Scientist: The starting design is a 77-residue minibinder against an anti-sigma factor from an unclassified Rhodococcus.

Target: MALSEVATSRTPVELRVRAEDGQLPVLRAVAEVIAVLTDFNLDHVSDIKLAVDEICTVLVKDSAADADLVCCFEFLVDELAVRIDIDTHTDTVPDPHSFGWHVLKTVTDTIATTHTPRPGGGFHTTVEFTKSSRSGT

Starting design: SSSSEEEERRRMRKIFEVLLEVVRLLSEVDGEDEDAEYILYVSVDEDEDEEEDRYLERIQSEMRGSRRRIRLVIRRR

Backbone model:
């Protein structure tokens, strides 16, 4: 559904903050509020918070100078889709061989990373994940 | 009314409820930097109505009381 819709309803709430460790508690709290209000059960709320926190933590560590984190939350009938965008120095984060990545794959329904080289060096890094609210009910 | 239309109206109400609570959260959560800017974008499809206006007034009231720079950008389709 969200994957079949192209333009206008895919990013209903987008939050932009500076890519700094000090913003991680804010991002975790926002993810929690969104998950609770969109009717996820407590285990799924915890999973969504963990996913956002882990992704943002690793991306901030490689963020370009003065970069912003852009977190886009898309609410579908039975699914939350989250896209996190940031300029990074390398194309190595999130590390797909890390323990953190394995946790991410366990707590999300889908997750993928895309790196697009920038003309002046570095990358535009995008991490997308989904979580279904139907599961486990 | 159609099941599809009622579903869309319910979804829009949920989005505004989310926005209101996110703004309340941003107003209270101790961010690190007063310079930090929180920009919220939301896309809405249809005409504004009375319920939507009430949510927007509440959101704007919360933003005015915040010590944080919070901007809400509403895009109509």
């Amino acid at each position: 559904m969200a994957l079949s819709e192209v333009a206008t309803s895919r990013t209903p709430v987008e939050l932009r903050v500076r890519a700094e460790d000090g913003q991680l508690p804010v991002l975790r709290a926002v993810a929690e509020v969104i998950a609770v209000l969109t009717d996820f059960n407590l285990d799924h709320v915890s999973d969504i918070k963990l996913a956002v926190d882990e992704i943002c933590t690793v991306l901030v560590k490689d963020s370009a100078a003065d970069a912003d984190l852009v977190c886009c939350f898309e609410f579908l009938v039975d699914e939350l889709a989250v896209r996190i965008d940031i300029d990074t120095h390398t194309d190595t984060v999130p590390d797909p061989h890390s323990f953190g990545w394995h946790v991410l794959k366990t707590v999300t329904d889908t997750i993928a990373t895309t790196h697009t080289p920038r003309p002046g060096g570095g990358f535009h890094t995008t991490v997308e994940f989904t979580k279904s609210s139907r599961s486990g009910t | 009314s159609s099941s599809s239309e009622e579903e869309e109206r319910r979804r829009m109400r949920k989005i505004f409820e989310v926005l209101l609570e996110v703004v309340r959260l941003l107003s209270e959560v101790d961010g690190e930097d007063e310079d930090a800017e929180y920009i919220l974008y939301v896309s809405v499809d249809e005409d504004e109505d009375e319920e939507e206006d009430r949510y927007l007034e509440r959101i704007q009231s919360e933003m005015r009381g915040s010590r944080r720079r919070i901007r809400l950008v509403i895009r109509r389709r």

How does it sit?

Colleague: All structures and binding outcomes here are computer predictions, not measurements. The binder's first helix lays V18, V22 and L25 against a helical target surface that includes A29, V30, I34 and L37, while binder K14 forms a salt bridge with target D39. Its first strand pairs with a target strand, making backbone hydrogen bonds from I39 to target R16 and from Y41 to target E14. Each design is compared with the best so far, the parent sequence.

Scientist: What does L40->M + R77->V do?

Colleague: Predicted binding is unchanged, so the parent sequence stays. In the binder's first strand, L40 rests on target L15, whereas methionine only grazes E14 and L15. Binder position 77 gives up faint contacts with target T8 and S9. A flexible, nonpolar side chain seems tolerable at 40.

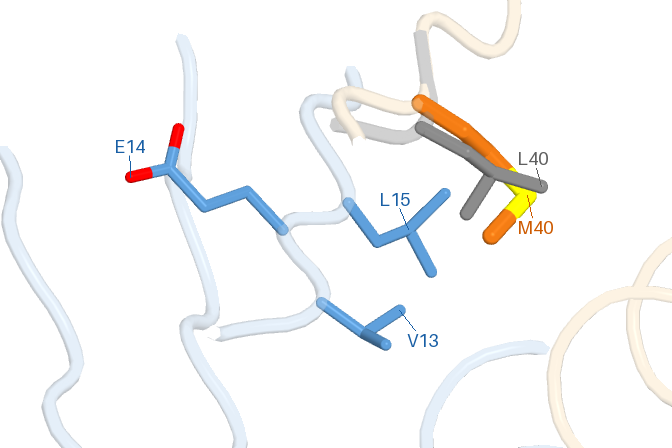
L40->M beside target V13, E14 and L15, with the old side chain gray, the new one orange and target residues blue. Here and below, any dashes link polar atoms that lie close in one sampled model; some don't hold up in repeat predictions, and the text doesn't count them.

Scientist: And L40->Y + R77->K?

Colleague: That design ranks worse and is dropped. It has no reliable pose to inspect. Lysine keeps the charge at 77, so I suspect the bulky tyrosine fits poorly against target L15, though neither replacement is tested alone.

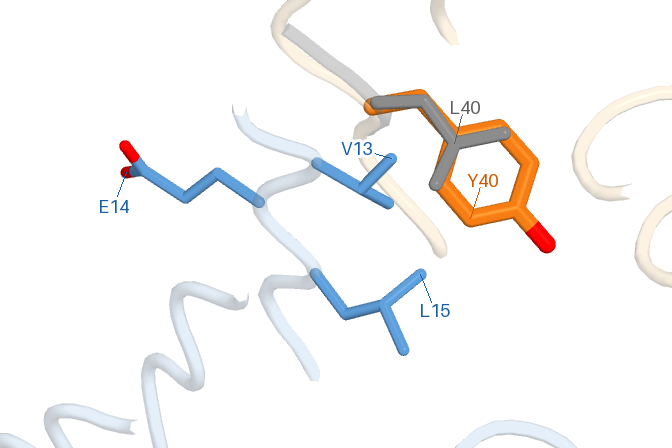
L40->Y with target V13, E14 and L15.

Scientist: What about E17->K + L40->Q?

Colleague: Predicted binding is sharply reduced, and the binder's placement becomes uncertain. Glutamine may put a polar amide where leucine covered target L15. The charge reversal at helix position 17, which only brushed target L37, could also contribute.

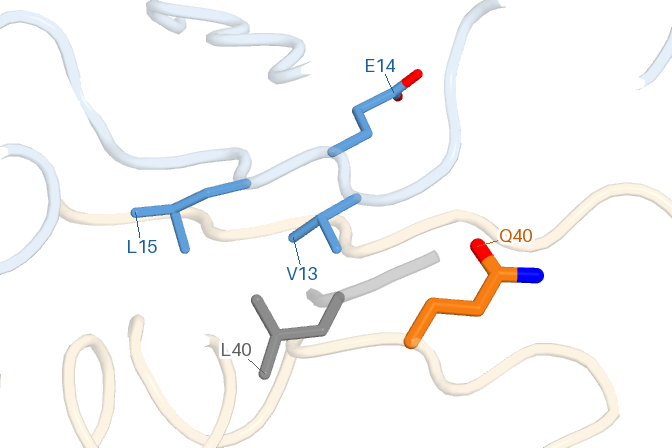
L40->Q laid onto the earlier design's pose, near target V13, E14 and L15.

Scientist: How does V22->E + L40->M fare?

Colleague: It ranks far worse, with no trustworthy pose. Methionine at 40 was tolerated earlier, which points to V22->E. That helix valine sits against target V30, and burying a carboxylate on such a nonpolar surface is probably costly.

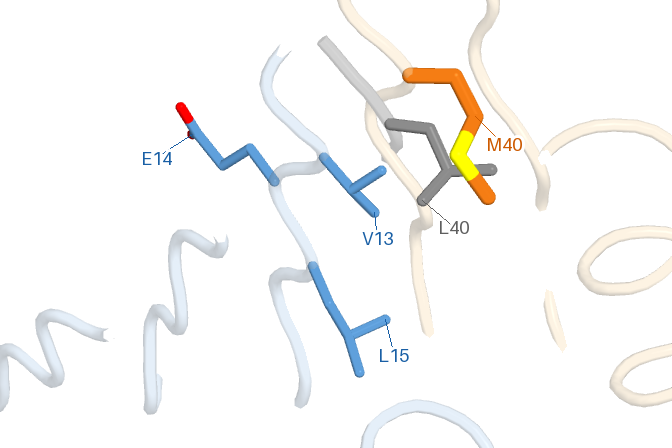
L40->M near target V13, E14 and L15.

Scientist: What happens with L25->K + E32->Q?

Colleague: The modelled interaction is about as strong as before, so neither is kept. Binder L25 lies on target A29 and V30; lysine lies on A29 and V33, perhaps using its hydrocarbon stem while its charge stays exposed. In the binder's loop, Q32 just reaches target G22, and helix residue V22 adds contact with target I34.

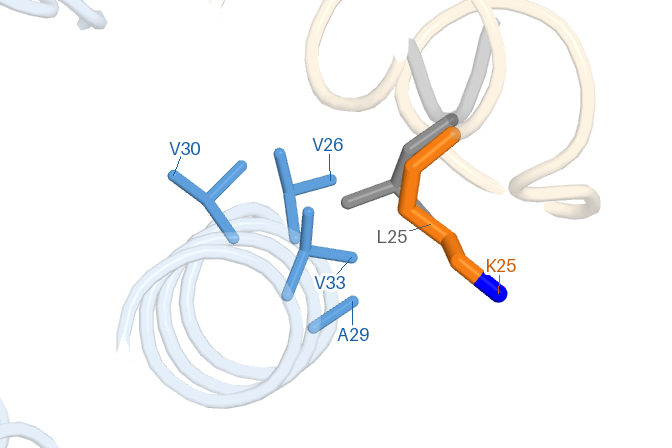
L25->K among target V26, A29, V30 and V33.

Scientist: And L25->M + L40->K?

Colleague: The modelled interface deteriorates severely, leaving no dependable pose. Since position 25 accepted even lysine, the likelier cause is a charge at 40, beside target L15. That would fit methionine being the only replacement tolerated there.

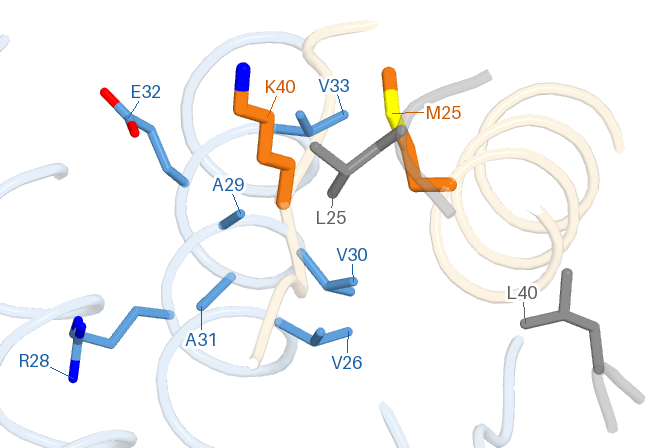
L25->M + L40->K laid onto the earlier design's pose, with target residues including V26, A29, V30 and V33.

Scientist: What does Y41->T + S43->T give?

Colleague: Predicted binding is improved, and this becomes the parent sequence. Binder T41 keeps tyrosine's backbone hydrogen bond and packing with target E14. Where S43 hardly reached target T11 and P12, T43 sits against P12 and forms a backbone hydrogen bond with it. Threonine favors strand geometry, so the pair may help extend the pairing.

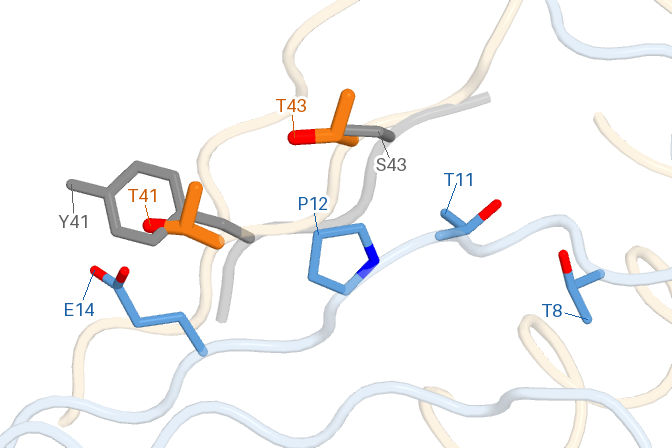
Y41->T + S43->T alongside target T11, P12 and E14.

Scientist: How about R11->L + V42->I?

Colleague: It ranks about the same and is not adopted. In the helix, R11 hydrogen-bonds to the backbone of target L76; leucine cannot, and only skims target R10 and F75. Strand residue I42 meets target T11 more fully than valine did, but binder T43 loses its hydrogen bond. The gains and losses may cancel.

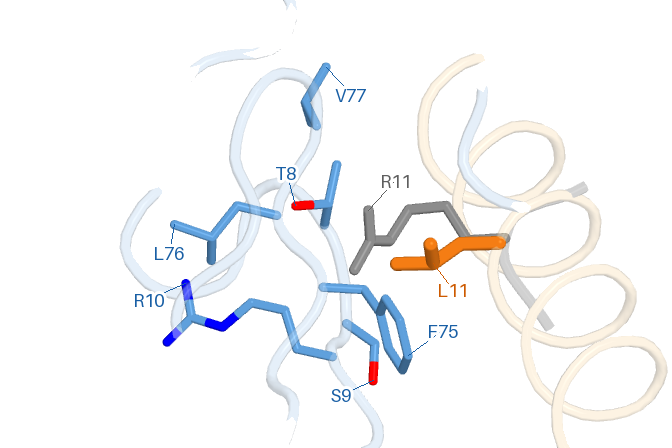
R11->L near target R10, F75, L76 and V77.

Scientist: And V29->A + V42->P?

Colleague: The modelled interaction gets much weaker, and no pose is convincing. Binder V42 touched target T11, P12 and V13 only lightly, but proline lacks an amide hydrogen and could distort the pairing strand. Alanine may also thin the contact between binder loop position 29 and target V26.

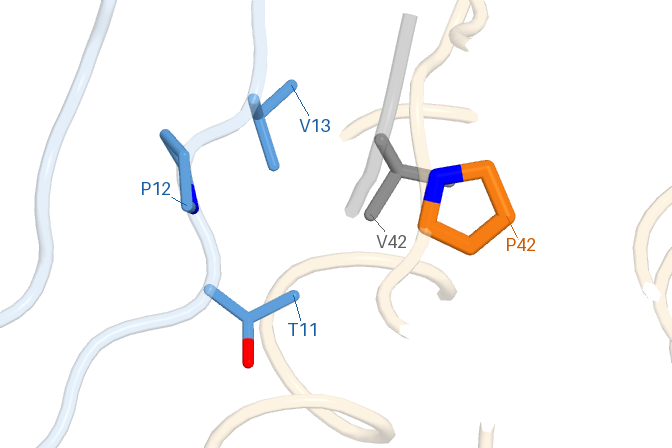
V42->P laid onto the earlier design's pose, beside target T11, P12 and V13.

Scientist: What comes of I15->A + V42->I?

Colleague: This pair is predicted to boost binding, and both enter the parent sequence. In the helix, A15 contacts target T11 and F75 just as isoleucine did, while I42 only grazes target P12 and V13. Binder V29 loses its packing on target V26, and T43 its hydrogen bond, so contacts don't explain the gain. Perhaps alanine suits the helix and makes room for I42.

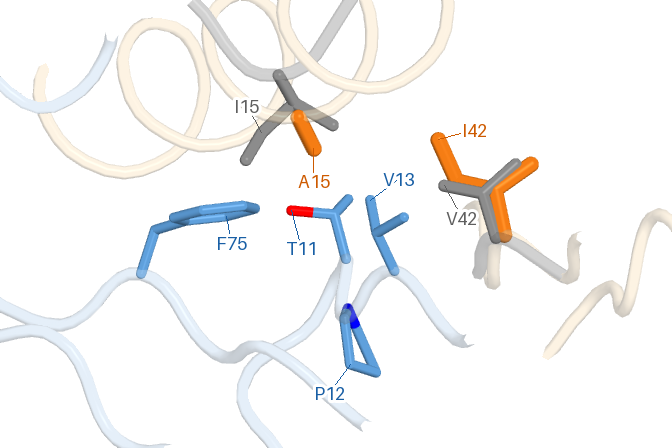
I15->A + V42->I with target T11, P12, V13 and F75.

Scientist: What about M12->S + D33->N?

Colleague: Predicted binding holds level, and the parent sequence stands. Serine gives up the helix methionine's contact with target T11. In the loop, asparagine removes a negative charge near target E20 and lightly touches Q23. Either these offset each other or neither matters much.

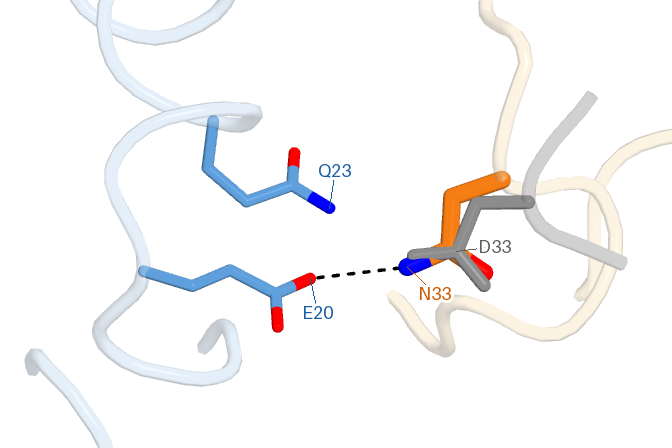
D33->N near target E20 and Q23.

Scientist: And R11->L + L19->A?

Colleague: The ranking hardly moves, so neither is retained. In this parent sequence R11 rests on target F75 and L76, and leucine adds V77. Helix position 19 still meets target V13 as alanine. Binder T43 regains its hydrogen bond, but K14 loses one to the backbone of target L37, and L40 slips off target L15.

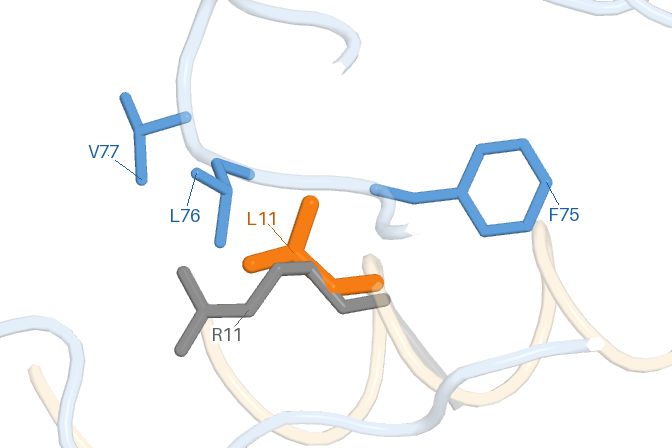
R11->L beside target F75, L76 and V77.

Scientist: How does E7->L + M12->S do?

Colleague: The modelled interface is no better or worse, and the design is set aside. Leucine at helix position 7 leans on target V77 as glutamate did. Serine at 12 again loses target T11, suggesting that this contact is dispensable.

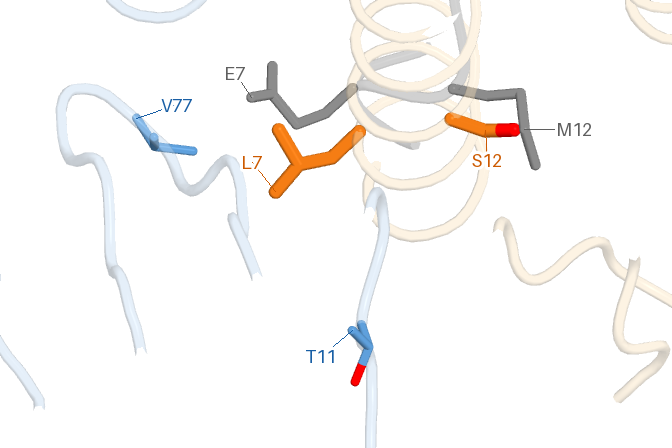
E7->L + M12->S with target T11 and V77.

Scientist: What does R11->L + M63->A do?

Colleague: It ranks better and becomes the parent sequence. Binder L11 keeps arginine's contact with target L76 but not F75. Position 63, in the second helix, has no persistent target contact with either side chain. Elsewhere, binder V29 returns to target V26, and I42 settles onto target T11 and V13. R11->L brought no gain with other partners, so an indirect effect of M63->A is possible, but the credit belongs to the pair.

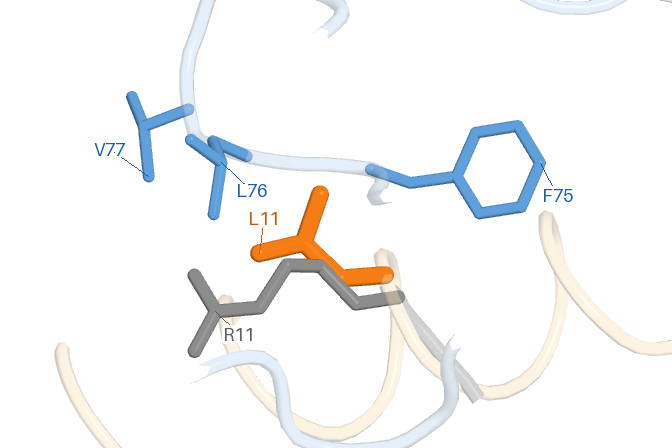
R11->L against target F75, L76 and V77.

Scientist: And L19->M + T41->K?

Colleague: These are predicted to diminish binding and are discarded. Methionine only brushes target V13, where leucine made firm contact. Binder K41 keeps the backbone hydrogen bond and packing with target E14, but shows no salt bridge. Looser packing at 19 or lysine's lower strand preference could be responsible.

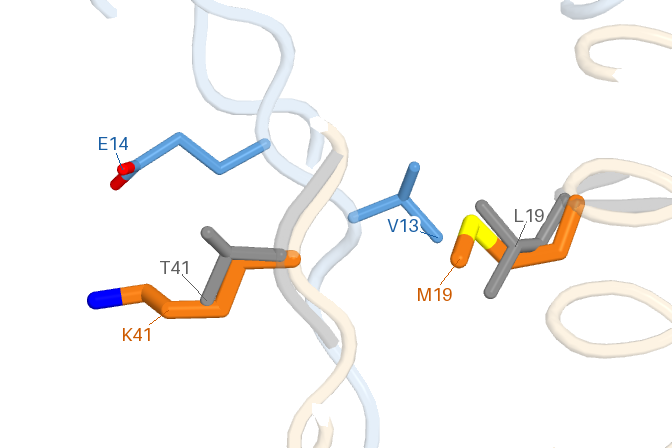
L19->M + T41->K beside target V13 and E14.

Scientist: What about E34->P + V44->I?

Colleague: Predicted binding is essentially unchanged, so the parent sequence remains. Binder loop position 34 makes no lasting target contact either way. Strand residue V44 skims target R10 and T11, and isoleucine skims only T11. Both positions look peripheral.

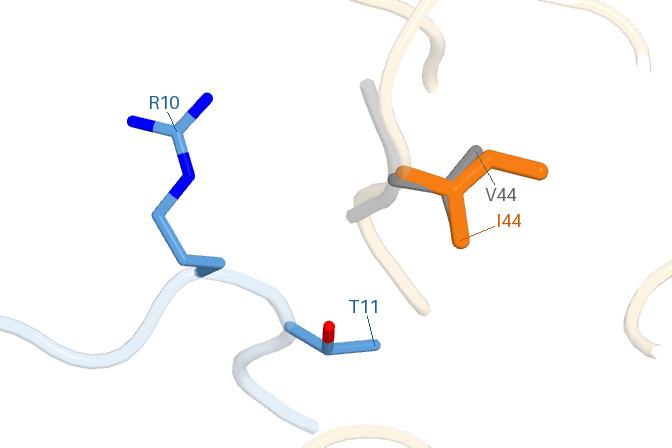
V44->I near target R10 and T11.

Scientist: Which design is best overall?

Colleague: The one carrying R11->L + I15->A + Y41->T + V42->I + S43->T + M63->A. It ranks far better than the start, and its interface is predicted with confidence.

Final design: SSSSEEEERRLMRKAFEVLLEVVRLLSEVDGEDEDAEYILTITVDEDEDEEEDRYLERIQSEARGSRRRIRLVIRRR

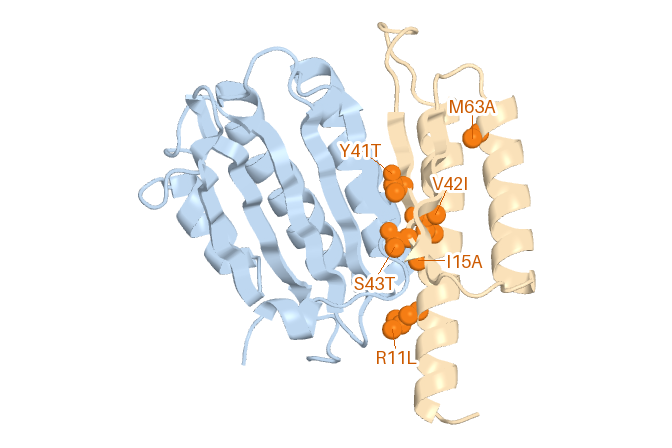
The final complex, with the target pale blue, the binder pale orange and side chains that differ from the start as orange spheres.

Scientist: So what does this target want from a binder?

Colleague: The predictions favor a helix with a nonpolar face beside a strand that pairs with the target's own. On the helix, binder V18 and V22 cover target V30, I34, L37 and F75, with L19 on target V13 and a small alanine at 15. Position 25 accepts leucine or a long lysine. Around this core, binder K14 and E8 form salt bridges with target D39 and R10, and L11 meets target L76.

On the strand, binder I39, T41 and T43 hydrogen-bond through the backbone to target R16, E14 and P12, and beta-branched side chains appear well suited to positions 41 through 43. Binder Y38 contacts target L15, V17 and Q23, while position 40 favors leucine or methionine against target L15.

The predictions argue against a negative charge at binder position 22, polar or bulky aromatic side chains at 40, and proline at 42. Each of those cautions is an inference from paired replacements.